The target is the lasso peptide biosynthesis B2 protein from Solirubrobacterales.

Target sequence: MRRRPEIADARAAWWTWRAVRDVRAQLRAGAVRDVRVPAPPAVPERAGRAVRLILRRESPSCFERSLVLQRWLAAQGQPVDLIVGTEGGARGNFTAHAWLDGESQPDGHRYVEMLRLAP

Starting nanobody, numbered sequentially along the chain: QVQLVESGGGLVQAGGTLKLSCAASGSIENFLIMAWYRQAPGKQRELVASIAINGNTDYADSVKGRFTISKDNAENTLYLRMNSLKPEDTAVYYCKAQRIGAGGGESYWGQGTQVTVSS

Modelled complex:
Amino acid sequence: MRRRPEIADARAAWWTWRAVRDVRAQLRAGAVRDVRVPAPPAVPERAGRAVRLILRRESPSCFERSLVLQRWLAAQGQPVDLIVGTEGGARGNFTAHAWLDGESQPDGHRYVEMLRLAP
Amino acid sequence: QVQLVESGGGLVQAGGTLKLSCAASGSIENFLIMAWYRQAPGKQRELVASIAINGNTDYADSVKGRFTISKDNAENTLYLRMNSLKPEDTAVYYCKAQRIGAGGGESYWGQGTQVTVSS
């Protein structure tokens, strides 16, 4: 018989798996500013470990990961902005990255903020 | 899956004006960057001008003050107005659009339009 905290983790994990797929479909359809992430279940903050585990396992894009995690954090009372930035471009080689406000970025990258999305 | 088609190129006398258009088959309001590139025979492709989703523009030094990039989200079209054209501006001009997605985003290129400036 499983303990009750594991039920919360399982609900959060299932939500994360579904949310990544839903977001991915919307991004394939061209949405950016209007992506709608499904509401997460009402579970304790500790279940965020299951959210992060599924995000790592599903290998989402940086934008997919940031959208799902932003929605989870907002539901936990921790709203943060999602930032999209770019670098490069001289020979057609723009790169884009998405992250949540306050996250560290890899060394050597100087992304210019292009878009900021509130939860 | 967005197609980009350039038009408005042609032969023009030095000092003349051209307006290039890049019509998209879908919405452009969510592209992070749209840009014009050009390639003259025997030369490497170079960035001419870019416009970001936040409205910021950037120009190559060789075209500053002569070229203006703009876009119309309602018409899904990117523009390049080229004034005071010089023979050195002779090139194939390419439209590019950059969206964020898996692994740093998706980019789309047009097939190009020839601009020839005679002295």

All structures and binding outcomes here are computed predictions, and none has been measured in an experiment.

## Design 1: E29Q, I53L, Q98R, I100R

In the starting binder, E29 in CDR1 grazes target R33, and I53 in CDR2 rests on target R33, M114 and L115. In CDR3, Q98 lies against target F94, and I100 against target F63 and V84. Once these four mutations are made, the predicted interaction is severely undermined.

No reliable pose emerges. Two arginines facing hydrophobic side chains are plausible culprits, since burying charge is costly, but neither is tested alone.

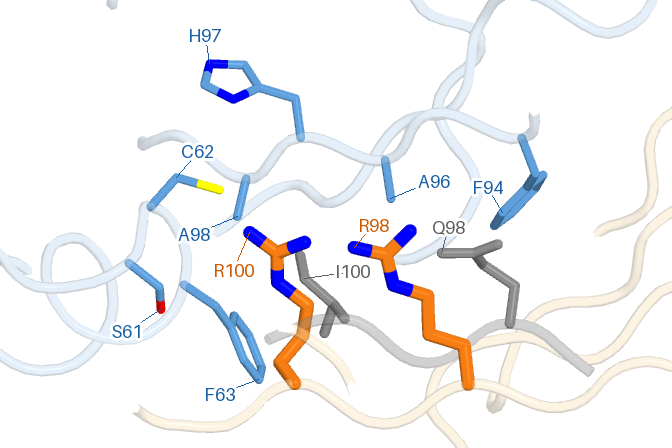
I100R and Q98R near target F63, F94 and A96, with old side chains in gray, new ones in orange and target residues in blue. The close-ups each come from a single predicted structure, whose polar contacts are dashed; the text goes by what most predictions agree on, which may be fewer bonds.

## Design 2: L32Y, I53V, I100V, G104L

Binder L32 sits on target V84 and T86, I53 and I100 hold the patches just described, and G104 has no steady partner. This variant is predicted to bind less strongly than the start.

L104 reaches target C62, F63 and A96 through A98, and Y32 adds target A96. However, V53 keeps only target L115, and V100 trades target V84 for V32. Shortening both isoleucines may cost more than the added contacts repay.

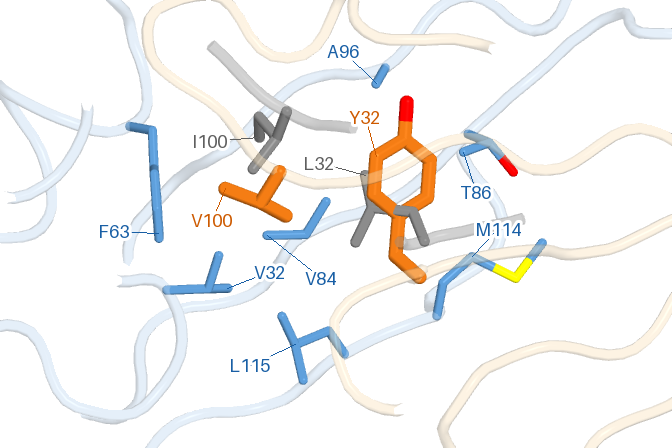
I100V and L32Y with target V32, F63, V84, T86 and A96.

## Design 3: N30V, L32P, N54E, R99I

Binder N30 hydrogen-bonds to the backbone of target G30 and touches target V32, while L32 covers target V84 and T86. N54 only brushes target E113 and M114, as R99 does target G30. With these mutations on the binder, predicted affinity falls far below the running best.

The complex cannot be modelled with confidence. Valine cannot make the asparagine's side-chain hydrogen bond, and proline may distort CDR1.

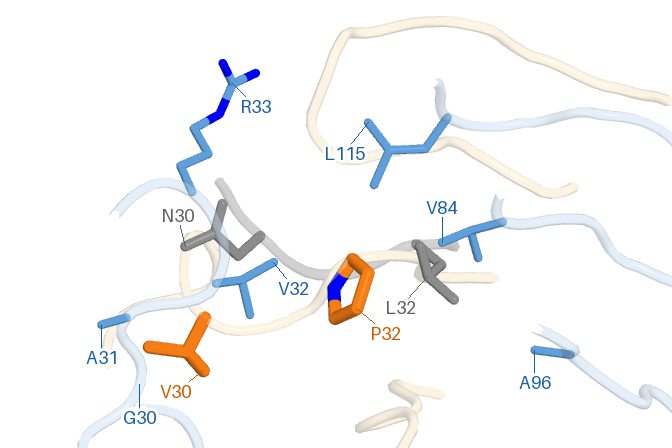
N30V and L32P near target G30, V32 and V84.

## Design 4: I53M

Binder I53 presents a branched side chain to target R33, M114 and L115. As a result of I53M, predicted affinity decreases.

M53 exchanges target M114 for V32 and adds a backbone hydrogen bond to target R33. Farther away, framework Y37 and Q44 lose hydrogen bonds to target G89 and R91, and I100 leaves target V84. In this setting, methionine seems to gain locally at the expense of other contacts.

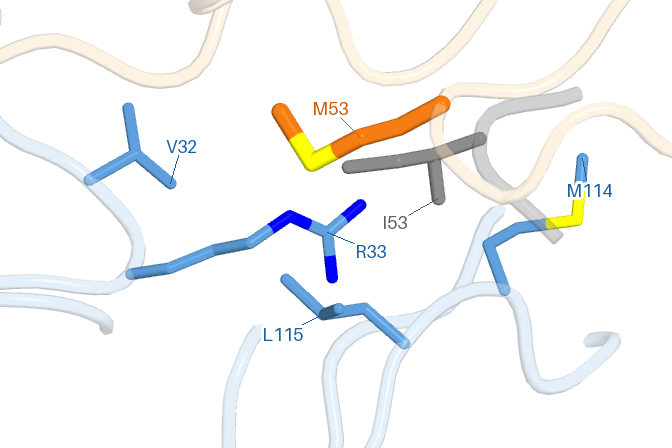
I53M with target V32, R33, M114 and L115.

## Design 5: L32M, I53L, A102G, G104M

Binder L32 and I53 cover target strand residues V84, T86, M114 and L115. A102 skims target S61, and G104 has no lasting contact. Once the four mutations are made, the modelled interaction is weakened.

The pose is too uncertain for contacts to explain this. Positions 32 and 53 both stay hydrophobic, so side-chain shape or altered CDR3 flexibility may matter.

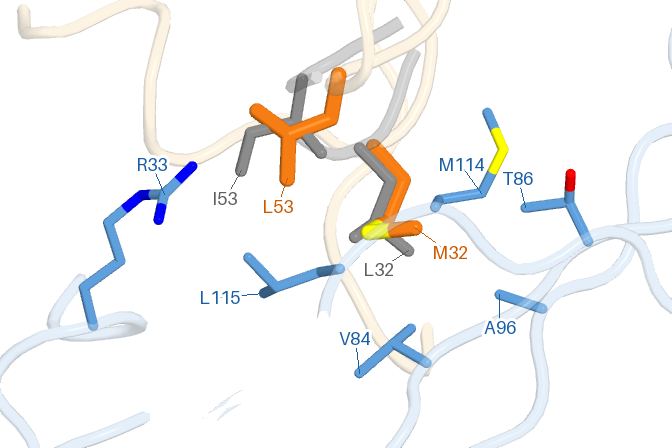
I53L and L32M near target V84, T86, M114 and L115.

## Design 6: I33F, A52S, R99K, G103S

Binder I33 fits among target T86, F94 and M114, and A52 also meets that methionine. R99 and G103 lightly touch target G30 and S61, respectively. This variant is expected to bind far less strongly.

There is no dependable pose to inspect. Phenylalanine may crowd the space at position 33, while serine puts a hydroxyl against a nonpolar neighbour.

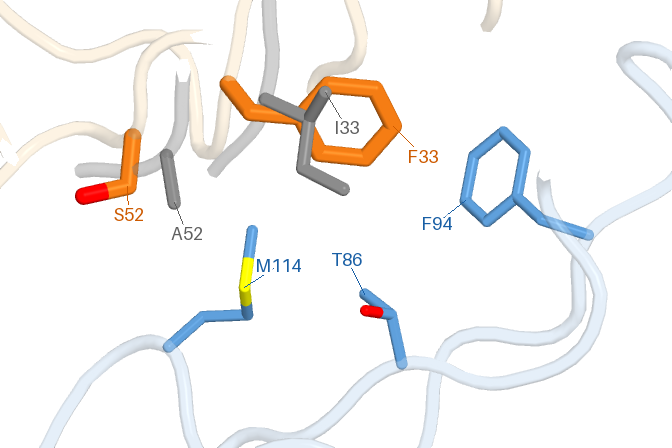
I33F and A52S near target T86, F94 and M114.

## Design 7: G105L

Binder G105, in CDR3, makes no consistent contact with the target. With G105L on the binder, predicted affinity rises far above the start, and this becomes the running best.

L105 settles on target T95 and A96. Nearby, binder K96 gains a hydrogen bond to target N93 and Q98 gains one to the backbone of target F94, although I33 leaves target T86 and M114. Leucine likely covers unused surface and helps steady CDR3 along this stretch.

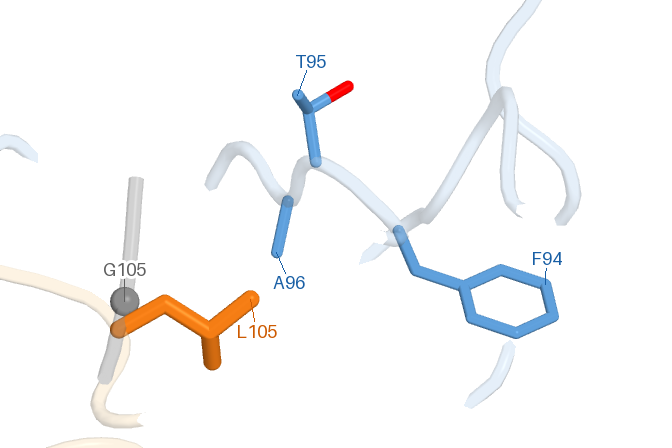
G105L with target F94, T95 and A96.

## Design 8: N30M, I53Q, G104Y, L105P

In the running best, N30 touches target V32, I53 holds target R33, M114 and L115, G104 grazes target S61, and L105 covers target T95 and A96. As a result of these mutations, expected affinity drops sharply.

Neither Y104 nor P105 finds a steady partner, M30 only brushes target A31, and Q53 loses target M114. Giving up the leucine that just helped probably accounts for part of the loss.

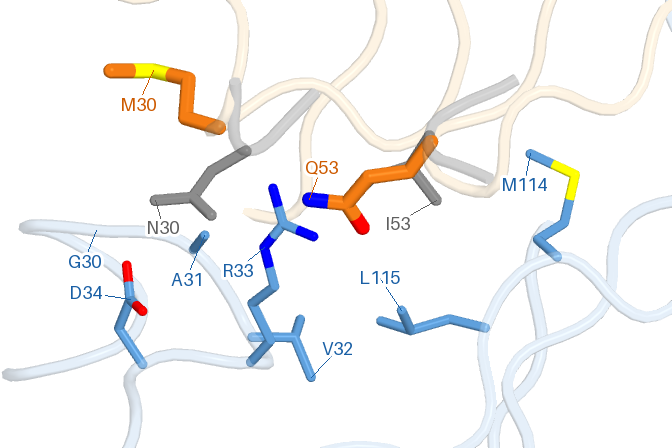
I53Q and N30M with target A31, V32, R33, M114 and L115.

## Design 9: R99N, G101L, A102V, G103S

All four positions are in CDR3. R99 skims target R28 and G30, G101 skims target L27, A102 leans on target R28, and the G103 backbone hydrogen-bonds to target E64. Once they are mutated, the predicted interaction is undermined.

The new residues make glancing contacts at most, and binder K96 and S107 lose contacts with target N93. Replacing two glycines may restrict a turn that the loop needs.

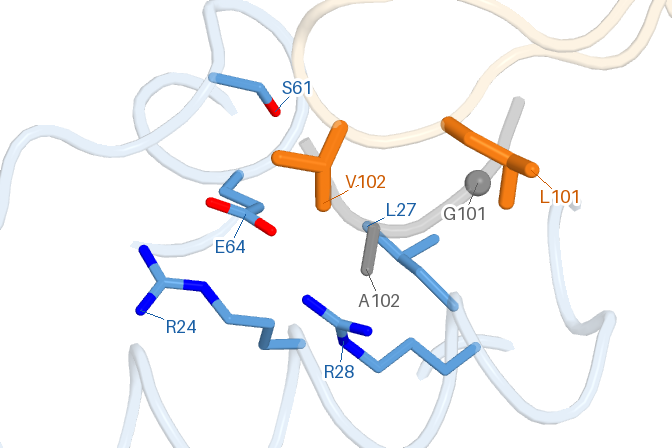
A102V and G101L with target R24, L27, R28, S61 and E64.

## Design 10: N30Y, L32W, I100V, L105F

Binder N30 meets target V32, and L32 now covers target V84, T86 and M114. I100 sits among target V32, F63 and V84, and L105 on target T95 and A96. This variant is predicted to bind much less strongly.

No trustworthy pose results. Three new aromatic side chains may be too bulky for sites that smaller residues already occupy.

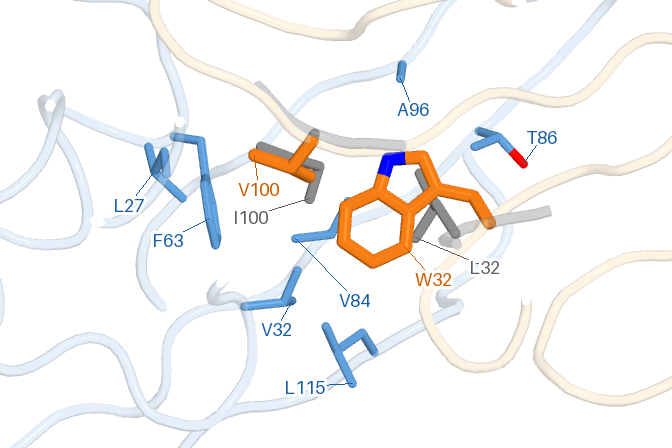
L32W and I100V near target V32, F63, V84 and T86.

## Design 11: A52L, A102P

Binder A52 in CDR2 touches target M114, and A102 in CDR3 touches target R28. With this pair on the binder, computed affinity increases over the running best, and both are carried forward.

The pose shifts. L52 meets target A90 and F94, while P102 spreads across target helix residues R24, L27 and R28. Binder L32 picks up target F94 in place of T86, and Y37 releases target G89. Proline may stiffen the loop against the helix and leucine may fill spare room, but their contributions cannot be separated.

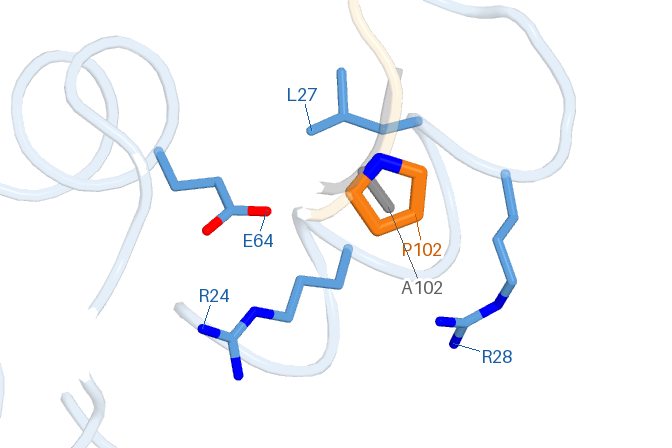
A102P with target R24, L27, R28 and E64.

## Design 12: N30D, I53M, Q98K, G104D

Binder N30 hydrogen-bonds to the target G30 backbone and touches target V32, while I53 still meets target R33, M114 and L115. Q98 and G104 just graze target F94 and S61, respectively. As a result of these mutations, predicted affinity increases, and all four join the running best.

D30 lies against target A31 and R33, forming a salt bridge with the arginine. M53 keeps target M114 and L115, while K98 and D104 make only faint contact. The salt bridge is the most apparent explanation, though it is not isolated. I53M was unfavorable alone, so it may suit the shifted pose or be offset by its companions.

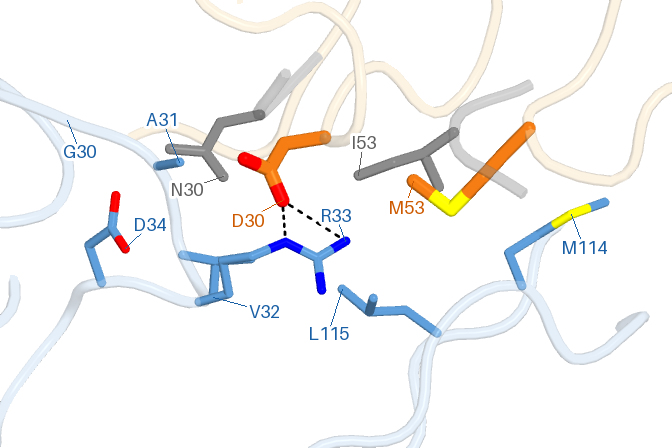
N30D and I53M with target A31, R33, M114 and L115.

## Design 13: G101D

Binder G101 lies between I100 and P102 and hardly reaches target L27. Once G101D is made, the modelled interaction is greatly weakened.

D101 finds no stable partner, binder D30 loses its packing against target A31 and R33, and I33 leaves target G89. Glycine may permit a backbone shape that larger residues disfavor, which would also fit the loss in the design containing G101L.

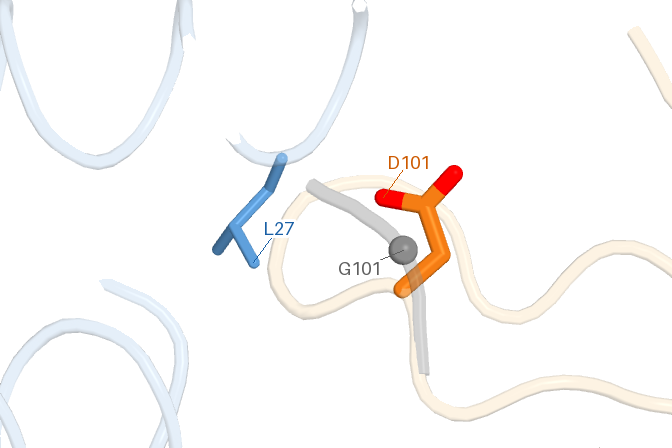
G101D near target L27.

## Design 14: D30R, R99T, I100V, P102E

Binder D30 pairs with target R33, and R99 now rests on target G30. I100 contacts target V32, F63 and V84, and P102 contacts target R24, L27 and R28. This variant is expected to bind far more weakly.

Its placement is uncertain. D30R puts like charges where a salt bridge was, and P102E removes the ring that lay on the helix, so either could contribute.

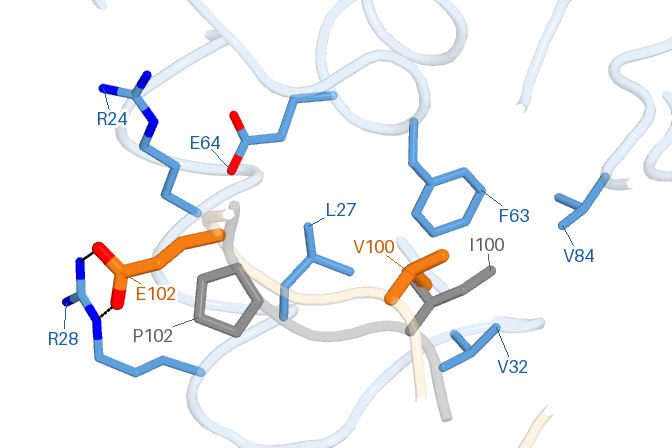
P102E and I100V near target R24, L27, R28, F63 and V84.

## Design 15: S50G

Binder S50, in CDR2, makes only marginal contact with target A90. With S50G on the binder, expected affinity falls relative to the running best.

G50 grazes the same residue, so the local contacts do not explain the result. Binder R99 leaves target G30 and L105 leaves target F63, suggesting an indirect effect on how the loops sit.

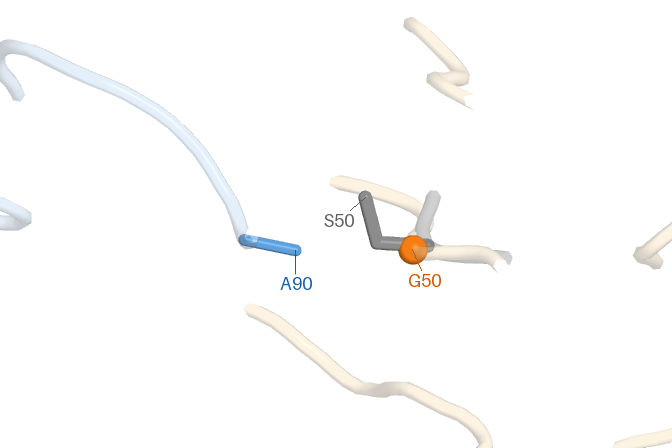
S50G beside target A90.

## Design 16: R99H

Binder R99 rests against G30 in a target loop. As a result of R99H, predicted affinity decreases steeply.

H99 merely brushes target V32, and the binder shifts. Its D30 loses packing on target A31 and R33, and its L32 leaves target T86, though some new contacts form. Arginine's reach may help set the binding orientation.

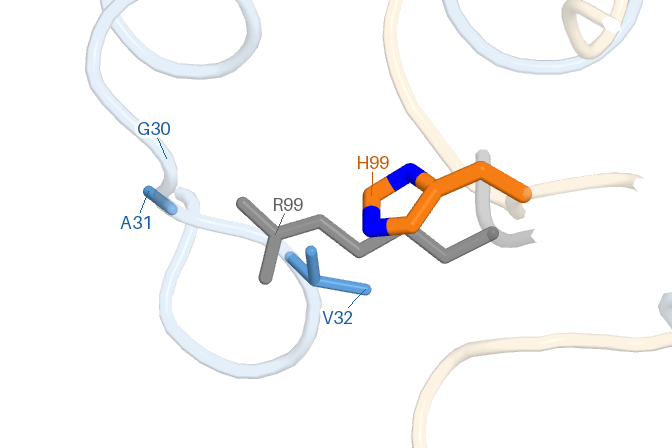
R99H with target G30, A31 and V32.

## Design 17: D30E, L32Y, S50L, G101N

Binder D30 holds the salt bridge to target R33, and L32 covers target V84, T86 and F94. S50 and G101 lightly touch target A90 and L27, respectively. Once these mutations are made, the computed interaction is badly undermined.

No convincing pose is found. D30E preserves the charge but changes its reach, and the added bulk at positions 32 and 50 or the loss of glycine at 101 could also be responsible.

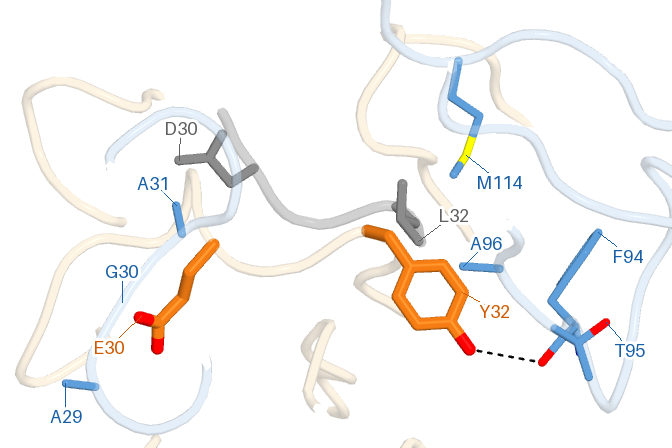
L32Y and D30E near target G30, A31, F94 and M114.

## Design 18: I33V, S50T, P102I, L105I

Binder I33 contacts target G89, A90 and F94, and S50 skims target A90. P102 lies on target R24, L27 and R28, and L105 on target F63, F94 and A96. This variant is predicted to bind much less strongly than the running best.

T50 sits more firmly on target A90, but V33 retains only target F94, I102 loses target R24, and I105 swaps target F63 for T95. Several small losses of fit may add up, even with these three sites still hydrophobic.

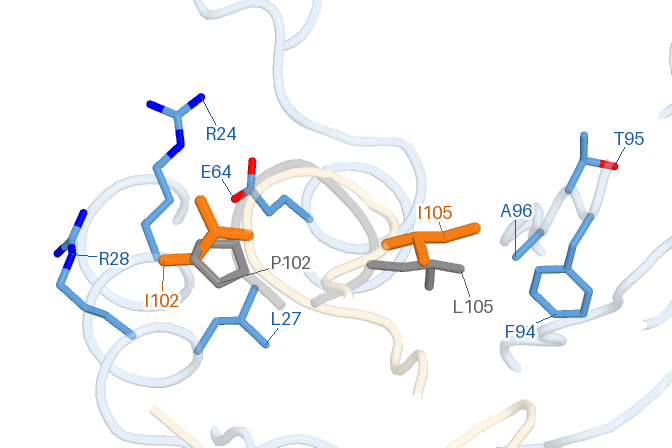
P102I and L105I with target R24, L27, R28, F94, T95 and A96.

## What the predictions favor

The overall best is design 12, which carries N30D, A52L, I53M, Q98K, A102P, G104D and G105L. It is predicted to bind far more strongly than the start, and its interface is modelled with confidence.

Final sequence: QVQLVESGGGLVQAGGTLKLSCAASGSIEDFLIMAWYRQAPGKQRELVASILMNGNTDYADSVKGRFTISKDNAENTLYLRMNSLKPEDTAVYYCKAKRIGPGDLESYWGQGTQVTVSS

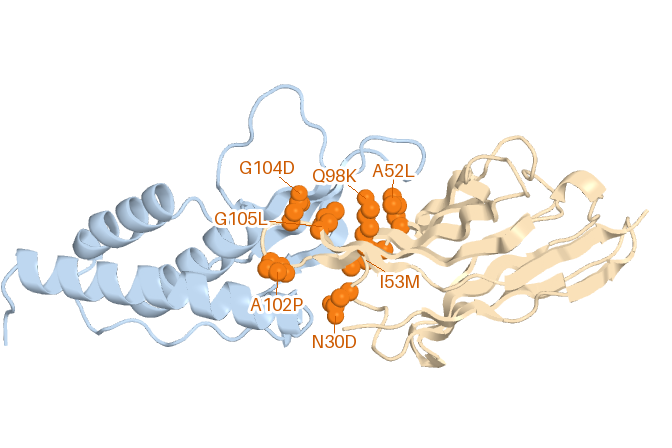
The whole final complex, with the target in pale blue, the binder in pale orange and side chains that differ from the start as orange spheres.

The predictions favor an aliphatic core, with binder L32, I33, I100 and L105 covering target F63, V84, F94 and their neighbours. Leucine at 105 has the clearest support, being the only gain traced to a single mutation. Binder L52 and M53 extend the hydrophobic surface to target M114 and L115, and a compact proline at 102 suits the target helix at R24, L27 and R28.

Around that core, the favored design pairs acids with target arginines: binder D30 with R33, and the unchanged binder D58 with R91. The backbone of binder G103 hydrogen-bonds to target E64.

The predictions also favor keeping binder S50, R99 and G101, since a single mutation at each lowers expected affinity despite their modest contacts. Aromatic residues at binder 32, 33 or 105, a shortened or charged residue at 100, and a positive charge at 30 all look worth avoiding, although that evidence comes only from designs with several mutations.